Researcher: The target is a cold-shock protein from Alphaproteobacteria: MRQTGTVKFFNNEKGFGFIAPDDGSNDVFVHVSALERSGMSSLVEGARVTFDTEPDKRGKGPKAVDLQPAK

The starting design is an antibody Fv: VH: QVQLVQSGAEVKKPGASVKVSCKASGYTFTSYLIHWVRQAPGQGLEWIGYIIPKYNYTYYNQKFKNRVTMTRDTSTSTAYMELSRLRSEDTAVYYCARDLDTLRGYFNAMGIWGQGTTLTVSS VL: DIQMTQSPSSLSASVGDRVTITCKASQSVNRLGKDYLNWYQQKPGKAPKLLIYAASTLQSGVPSRFSGSGSGTDFTLTISPVQAEDFATYYCQQGQYESSTFGAGTKLELK

In silico complex, binder last:
């Protein structure tokens, strides 16, 4: 299901960050590779994004994919 | 002083589980990643995975993903690694290591290491 | 995953020598203009100790006789002059969180 959220932080040097979904569900992990596949190079703290989630087979919890800027 | 102090040596039989602790002191525990690395006798270093204590987010080397669980207790500033279904080849020294810099910092290196925990798996 | 190939696997040196150890990554470890390549020293029975991070930056407290160079896929650790306390095993490591990888190690022995 597609969600909207706010970037809590993104660290370019470490290659990951977390997004707080608007619905109050748990923060969603985002890796820089998902940004690159979405045509983005980075995220700014406080930025608004839309995204889908999928299971992260390498770790616990969902990860964000198919990210786009939002209002 | 920034320190990581690990639990003592363990001797286990094949098929058992082990849980190693890593108690952090001298810094803000939730601001840094904790890695786990092992070293079999006479062998090199092998990365197992990391935990991000602030978010309780874990990321595992695929080799271990079905047998390893990393957890933490932020109230005691302690990270844990549990390895299940032990085999003789899991005999190694297990290290925890903190990133050099915070989650918001610039550098990715294992700057602070625990003293290591020796695990022996034998029948 | 990125494979890290170290060479040589071992070498002998005398105090005062200049030694070099190489590390080759199977694909570039450069991202955003930085090389995510680290060097560690390990003595028997001890935990590894970080020497150099980001290819060439000395960790605090590490003597300037240690230096790192290289970029992309090819990296070098240089020790000059070798001191008695430098006989140890040295590891390179690519520091990306998604697939962190160590080289197999290089043992530096007293000749």
């Amino acid at each position: 299901m597609r969600q909207t959220g706010t970037v809590k932080f993104f660290n370019n040097e470490k290659g990951f960050g977390f997004i707080a979904p608007d619905d109050g569900s748990n923060d969603v992990f985002v890796h820089v590779s998902a940004l690159e596949r979405s045509g983005m190079s980075s995220l700014v703290e406080g930025a608004r994004v839309t995204f889908d989630t999928e299971p992260d087979k390498r770790g616990k919890g969902p990860k964000a994919v198919d990210l786009q800027p939002a209002k | 002083q920034v320190q990581l102090v690990q639990s003592g040596a363990e001797v286990k039989k094949p098929g058992a589980s082990v849980k190693v602790s890593c108690k952090a002191s001298g810094y803000t525990f939730t601001s840094y990643l904790i890695h786990w690395v092992r070293q079999a006798p006479g062998q090199g270093l092998e990365w197992i995975g990391y935990i991000i204590p602030k978010y309780n987010y874990t990321y595992y080397n695929q080799k271990f993903k079905n047998r390893v669980t990393m957890t933490r207790d932020t109230s005691t500033s302690t990270a844990y690694m549990e390895l299940s279904r032990l085999r003789s080849e899991d005999t190694a020294v297990y290290y925890c290591a903190r990133d050099l810099d915070t989650l918001r910092g610039y550098f990715n290196a294992m700057g602070i290491w625990g003293q290591g925990t020796t695990l022996t798996v034998s029948s | 995953d990125i494979q890290m190939t170290q060479s040589p696997s071992s070498l002998s040196a005398s105090v005062g020598d200049r030694v070099t150890i190489t590390c080759k990554a199977s694909q570039s470890v450069n991202r955003l203009g930085k090389d995510y390549l680290n060097w560690y020293q390990q003595k028997p029975g001890k935990a590894p100790k970080l020497l150099i991070y980001a290819a060439s930056t000395l960790q605090s407290g590490v003597p300037s006789r240690f230096s790192g160079s290289g970029s992309g896929t090819d990296f070098t650790l240089t020790i000059s002059p070798v001191q008695a306390e430098d006989f140890a095993t040295y590891y390179c490591q690519q520091g990306q969180y998604e697939s962190s990888t160590f080289g197999a190690g290089t043992k530096l022995e007293l000749k």

How does it sit?

Modeller: Every structure and outcome here is computed, and none comes from an assay. Numbering is sequential along each chain, with binder residues marked heavy or light.

Heavy I52, Y55 and Y57 in CDR-H2 cover the target's aromatic patch of F9, F16, F18 and F29. CDR-H3 and CDR-L1 meet the target's stretch from N11 to K14. Salt bridges join heavy D99 to target K14, heavy R104 to target E45, and light K34 to target E13.

Researcher: Does heavy R104->D/N108->K outperform the starting design at binding?

Modeller: No, it is predicted to underperform by far. Heavy R104 normally rests on target F9 and pairs with E45, while heavy N108 contacts target E13 and K14. No reliable pose emerges, but the new charges plausibly repel target E45 and K14.

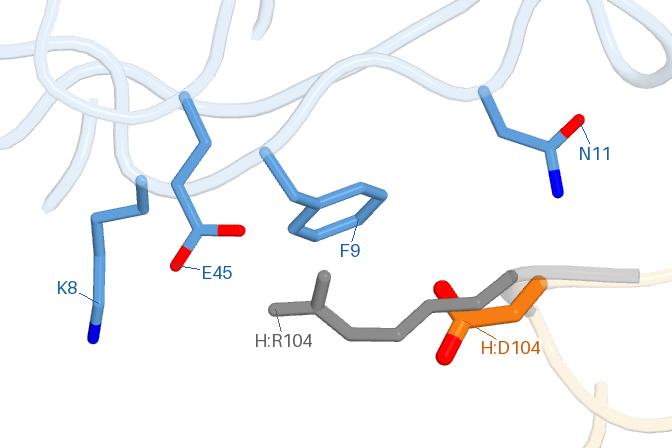
Heavy R104->D near target K8, F9, N11 and E45, with the old side chain gray, the new one orange and target residues blue. Here and below, any dashes link polar atoms that lie close in one sampled model; some don't hold up in repeat predictions, and the text doesn't count them.

Researcher: Is the heavy F107->E candidate a stronger binder?

Modeller: No, it is predicted to be weaker, and its placement is uncertain. Heavy F107 hydrogen-bonds to target K14 through its backbone, which glutamate could also do, so that contact doesn't explain the loss.

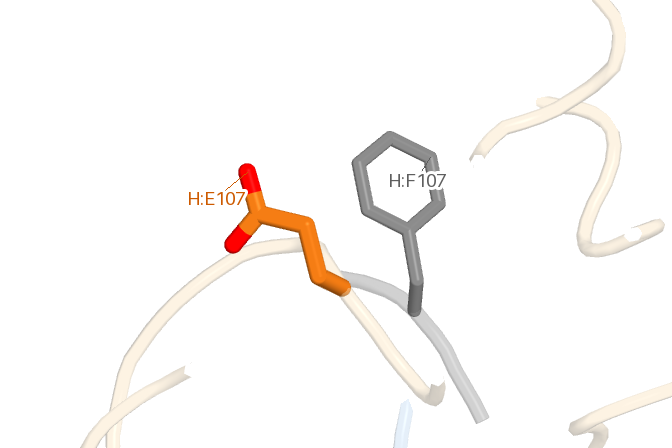
Heavy F107->E, with no target residue close enough to draw.

Researcher: Does heavy Y57->L/D101->N make binding less effective?

Modeller: Yes, far less in the prediction, with no dependable pose. Heavy Y57 lies against target F18 and F29 and hydrogen-bonds to D56, whereas heavy D101 only grazes target K14. Leucine lacks both ring and hydroxyl, though either mutation could contribute.

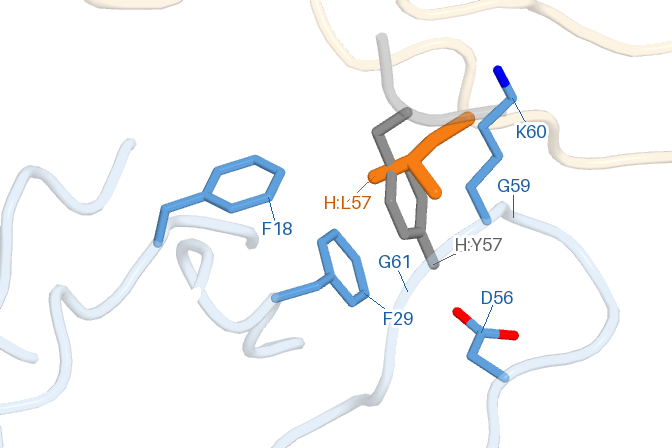
Heavy Y57->L near target F18, F29 and D56.

Researcher: Does heavy G105->Q/light Y97->E outperform the start?

Modeller: No, modelled binding is far worse, and the new contacts are unresolved. The heavy G105 backbone bonds to target N11, and light Y97 scarcely reaches target K14. A side chain replacing glycine may distort the loop, but that effect isn't isolated.

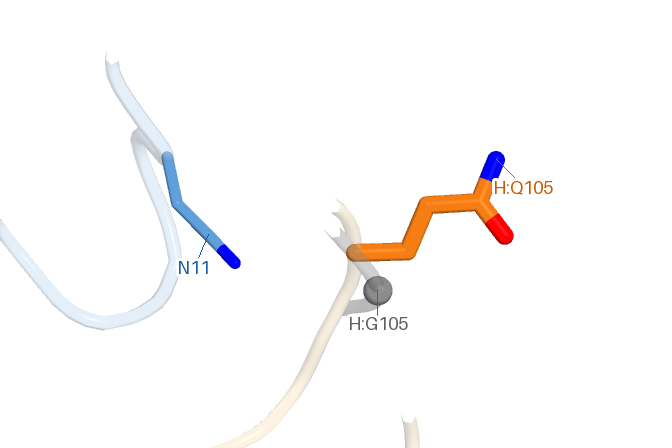
Heavy G105->Q beside target N11.

Researcher: Is heavy L33->N/Y59->W a stronger binder?

Modeller: No, it is expected to be far weaker, and it cannot be placed reliably. Heavy L33 touches target F16, while heavy Y59 lies along target R58 and hydrogen-bonds to it. Asparagine is less hydrophobic, and the bulkier tryptophan lacks tyrosine's hydroxyl. Either could matter.

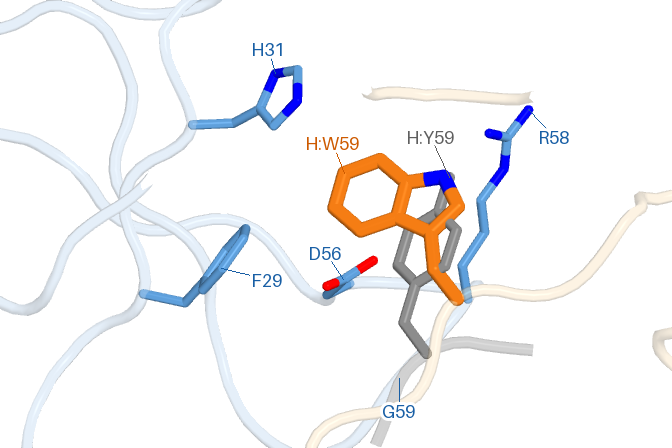
Heavy Y59->W near target F29, H31 and R58.

Researcher: Does heavy L103->W/G105->N render the binder less effective?

Modeller: Yes, predicted binding falls sharply, leaving no trustworthy pose. Both original backbones bond to target N11, and heavy L103 also leans on target F16. The larger side chains may crowd this close approach.

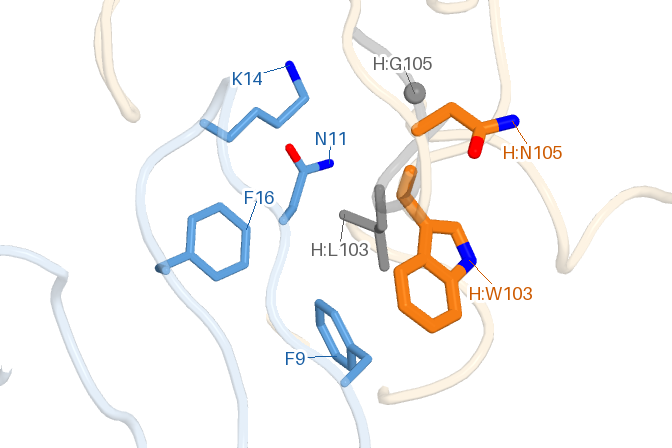
Heavy L103->W/G105->N near target F9, N11, K14 and F16.

Researcher: Does heavy T102->G outperform the start?

Modeller: Yes, it is predicted to, and it becomes the best design so far. Glycine keeps the backbone bond to target K14. Heavy D101 gains a salt bridge to that lysine, heavy L103 reaches target F9, and heavy Y55 reaches target K8. Packing is lost between heavy L33 and target F16, and from light K34 and Y36 to target E13. Glycine's flexibility probably lets the loop settle more favorably.

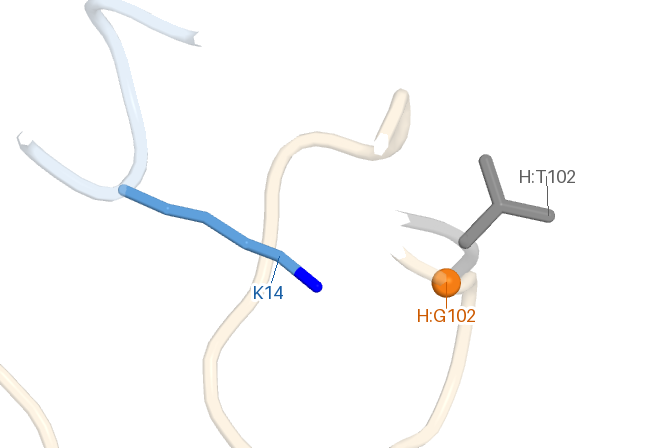
Heavy T102->G beside target K14.

Researcher: On that background, is heavy Y55->R/light R31->L stronger?

Modeller: No, it is computed to be far weaker, with no clear placement. Heavy Y55 covers target K8, F9 and F18, so arginine would bring positive charge near a lysine. Light R31 hydrogen-bonds to target N12 and E13 and touches V32, and leucine's side chain cannot supply those bonds. Both changes may hurt.

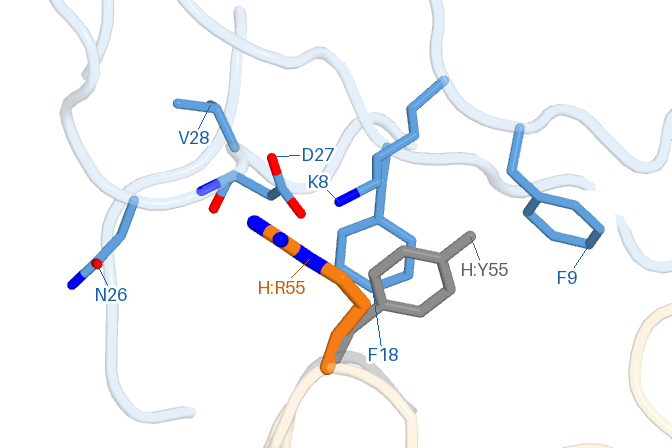
Heavy Y55->R laid onto the earlier design's pose, near target K8, F9, F18 and D27.

Researcher: Does heavy Y55->H/N108->P make binding less effective?

Modeller: Yes, it is predicted to. Heavy H55 retains target F9 and F18 but loses K8. Heavy P108 only brushes target E13 and K14, where asparagine sat against the lysine, and heavy F107 loses its backbone bond to target K14. Packing shifts elsewhere too, with gains that apparently don't compensate.

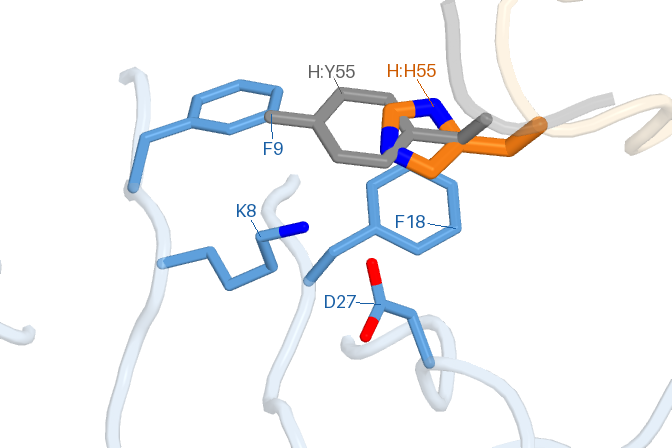
Heavy Y55->H near target K8, F9, F18 and D27.

Researcher: Does heavy Y106->F/light Y36->R outperform the best design so far?

Modeller: Yes, modelled binding improves, and both mutations carry forward. Either ring at heavy 106 rests against target E13. Light R36 keeps tyrosine's bond to the target E13 backbone and adds a salt bridge to its side chain, while heavy N108 loses its packing against target K14. The new charge pair is a plausible cause, though it isn't tested alone.

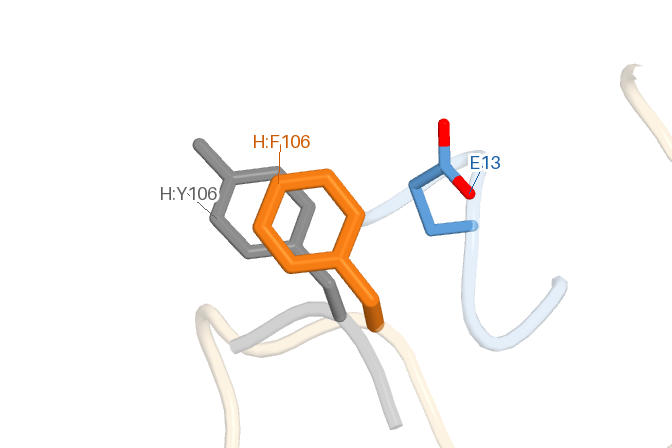
Heavy Y106->F beside target E13.

Researcher: Is the heavy I52->W/Y59->D candidate stronger?

Modeller: No, it is predicted to be far weaker, with no settled pose. Heavy I52 fits against target F16 and F18, where tryptophan may be too large. Aspartate at heavy 59 could attract target R58, but gives up the ring lying against it.

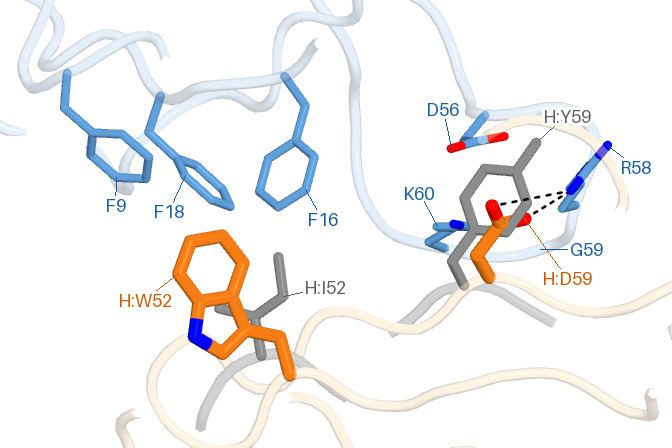
Heavy I52->W/Y59->D near target F16, F18, D56 and R58.

Researcher: Does heavy D99->Y/R104->Q render the binder less effective?

Modeller: Yes, far less, as computed. The salt bridges from these positions to target K14 and E45 disappear. Tyrosine merely skims target K14, and glutamine hardly meets target F9 and N11. Heavy G102 also loses its backbone bond, and heavy Y55 leaves target F9. New contacts from heavy L33 and light Y97 seem a poor exchange.

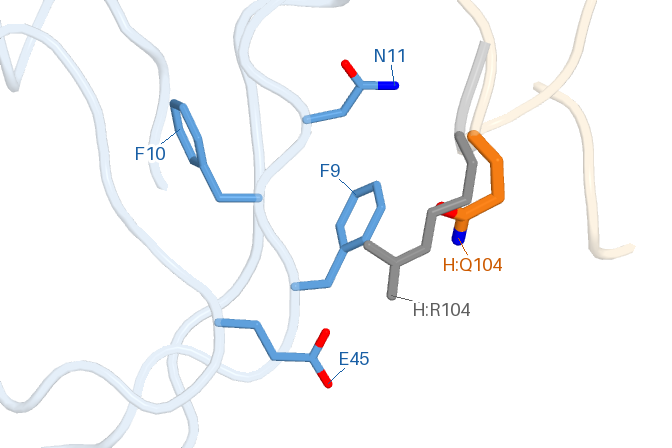
Heavy R104->Q near target F9, F10, N11 and E45.

Researcher: Does heavy L33->E/F106->Y outperform the best design so far?

Modeller: Yes, it is predicted to bind better, and both mutations are kept. Heavy L33 has only a marginal contact with target F16 by now, whereas glutamate forms a salt bridge with target K14. The restored heavy Y106 meets target E13 just as phenylalanine does. That suggests the added charge helps, without isolating it.

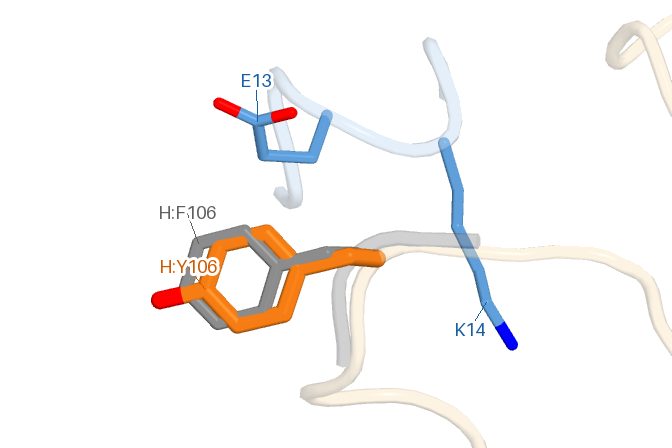
Heavy F106->Y near target E13 and K14.

Researcher: Is heavy Y57->M a stronger binder?

Modeller: No, it is expected to be far weaker. Tyrosine contacts target F18, F29 and G59 and hydrogen-bonds to D56. Methionine keeps only target F18 and picks up D27. Although heavy Y59 now reaches target F29, the backbone bond between heavy T58 and target K60 goes. This single mutation suggests that the tyrosine both covers the aromatic patch and steadies the adjoining target loop.

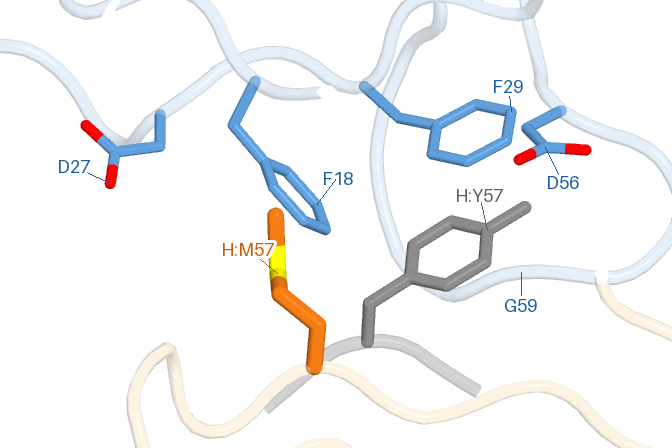
Heavy Y57->M near target F18, D27, F29, D56 and G59.

Researcher: Does heavy G102->Q/R104->K make binding less effective?

Modeller: Yes, predicted binding is far poorer, and the new contacts are uncertain. Glutamine may restrict the loop where heavy G102 bonds to target K14. Lysine keeps the charge of heavy R104 but lacks its flat guanidinium group, which may suit target F9 and E45 better.

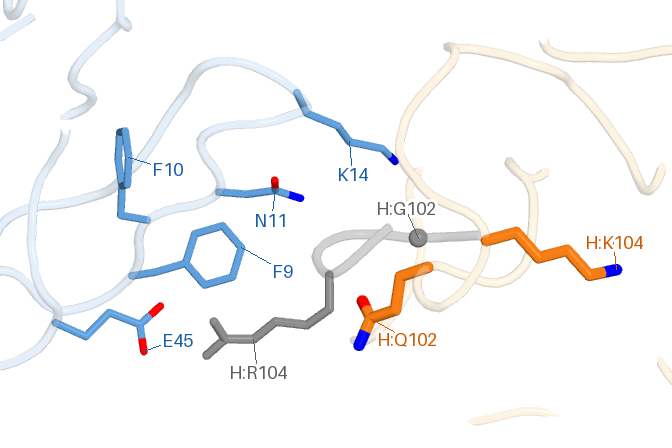
Heavy G102->Q/R104->K laid onto the earlier design's pose, near target F9, N11, K14 and E45.

Researcher: Which design is best overall?

Modeller: The one carrying heavy L33->E/T102->G and light Y36->R. Its modelled interface is confident, and it is predicted to bind far better than the start: VH: QVQLVQSGAEVKKPGASVKVSCKASGYTFTSYEIHWVRQAPGQGLEWIGYIIPKYNYTYYNQKFKNRVTMTRDTSTSTAYMELSRLRSEDTAVYYCARDLDGLRGYFNAMGIWGQGTTLTVSS VL: DIQMTQSPSSLSASVGDRVTITCKASQSVNRLGKDRLNWYQQKPGKAPKLLIYAASTLQSGVPSRFSGSGSGTDFTLTISPVQAEDFATYYCQQGQYESSTFGAGTKLELK

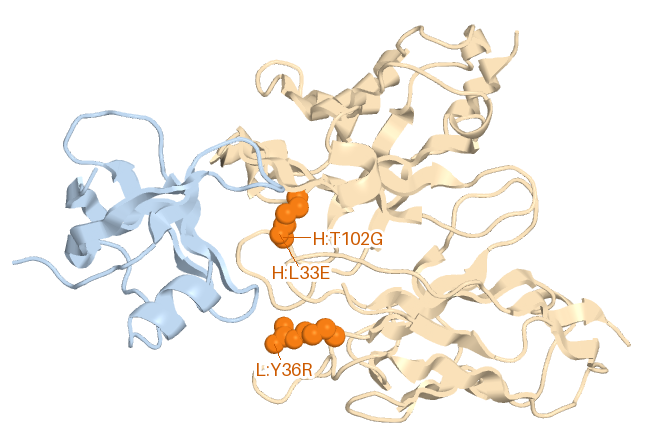
The whole final complex, with the target pale blue, the binder pale orange and side chains that differ from the start as orange spheres.

Researcher: What does this target want from a binder?

Modeller: The predictions favor complementary charges around its exposed loop: acids at heavy 33, 99 and 101 for target K14, and bases at light 34 and 36 for target E13. Heavy 106 takes tyrosine or phenylalanine, and arginine at heavy 104 links target F9 and E45.

Over the aromatic patch they favor aliphatic side chains at heavy 52 and 103 and tyrosines at heavy 55 and 57, with heavy Y59 against target R58. Glycines at heavy 102 and 105 appear to suit the close backbone contacts.

The clearest things to avoid are methionine at heavy 57 and glutamate at heavy 107, each tested alone. Paired mutations also argue, less directly, against enlarging the glycines, putting tryptophan against the aromatic patch, or removing the salt bridges.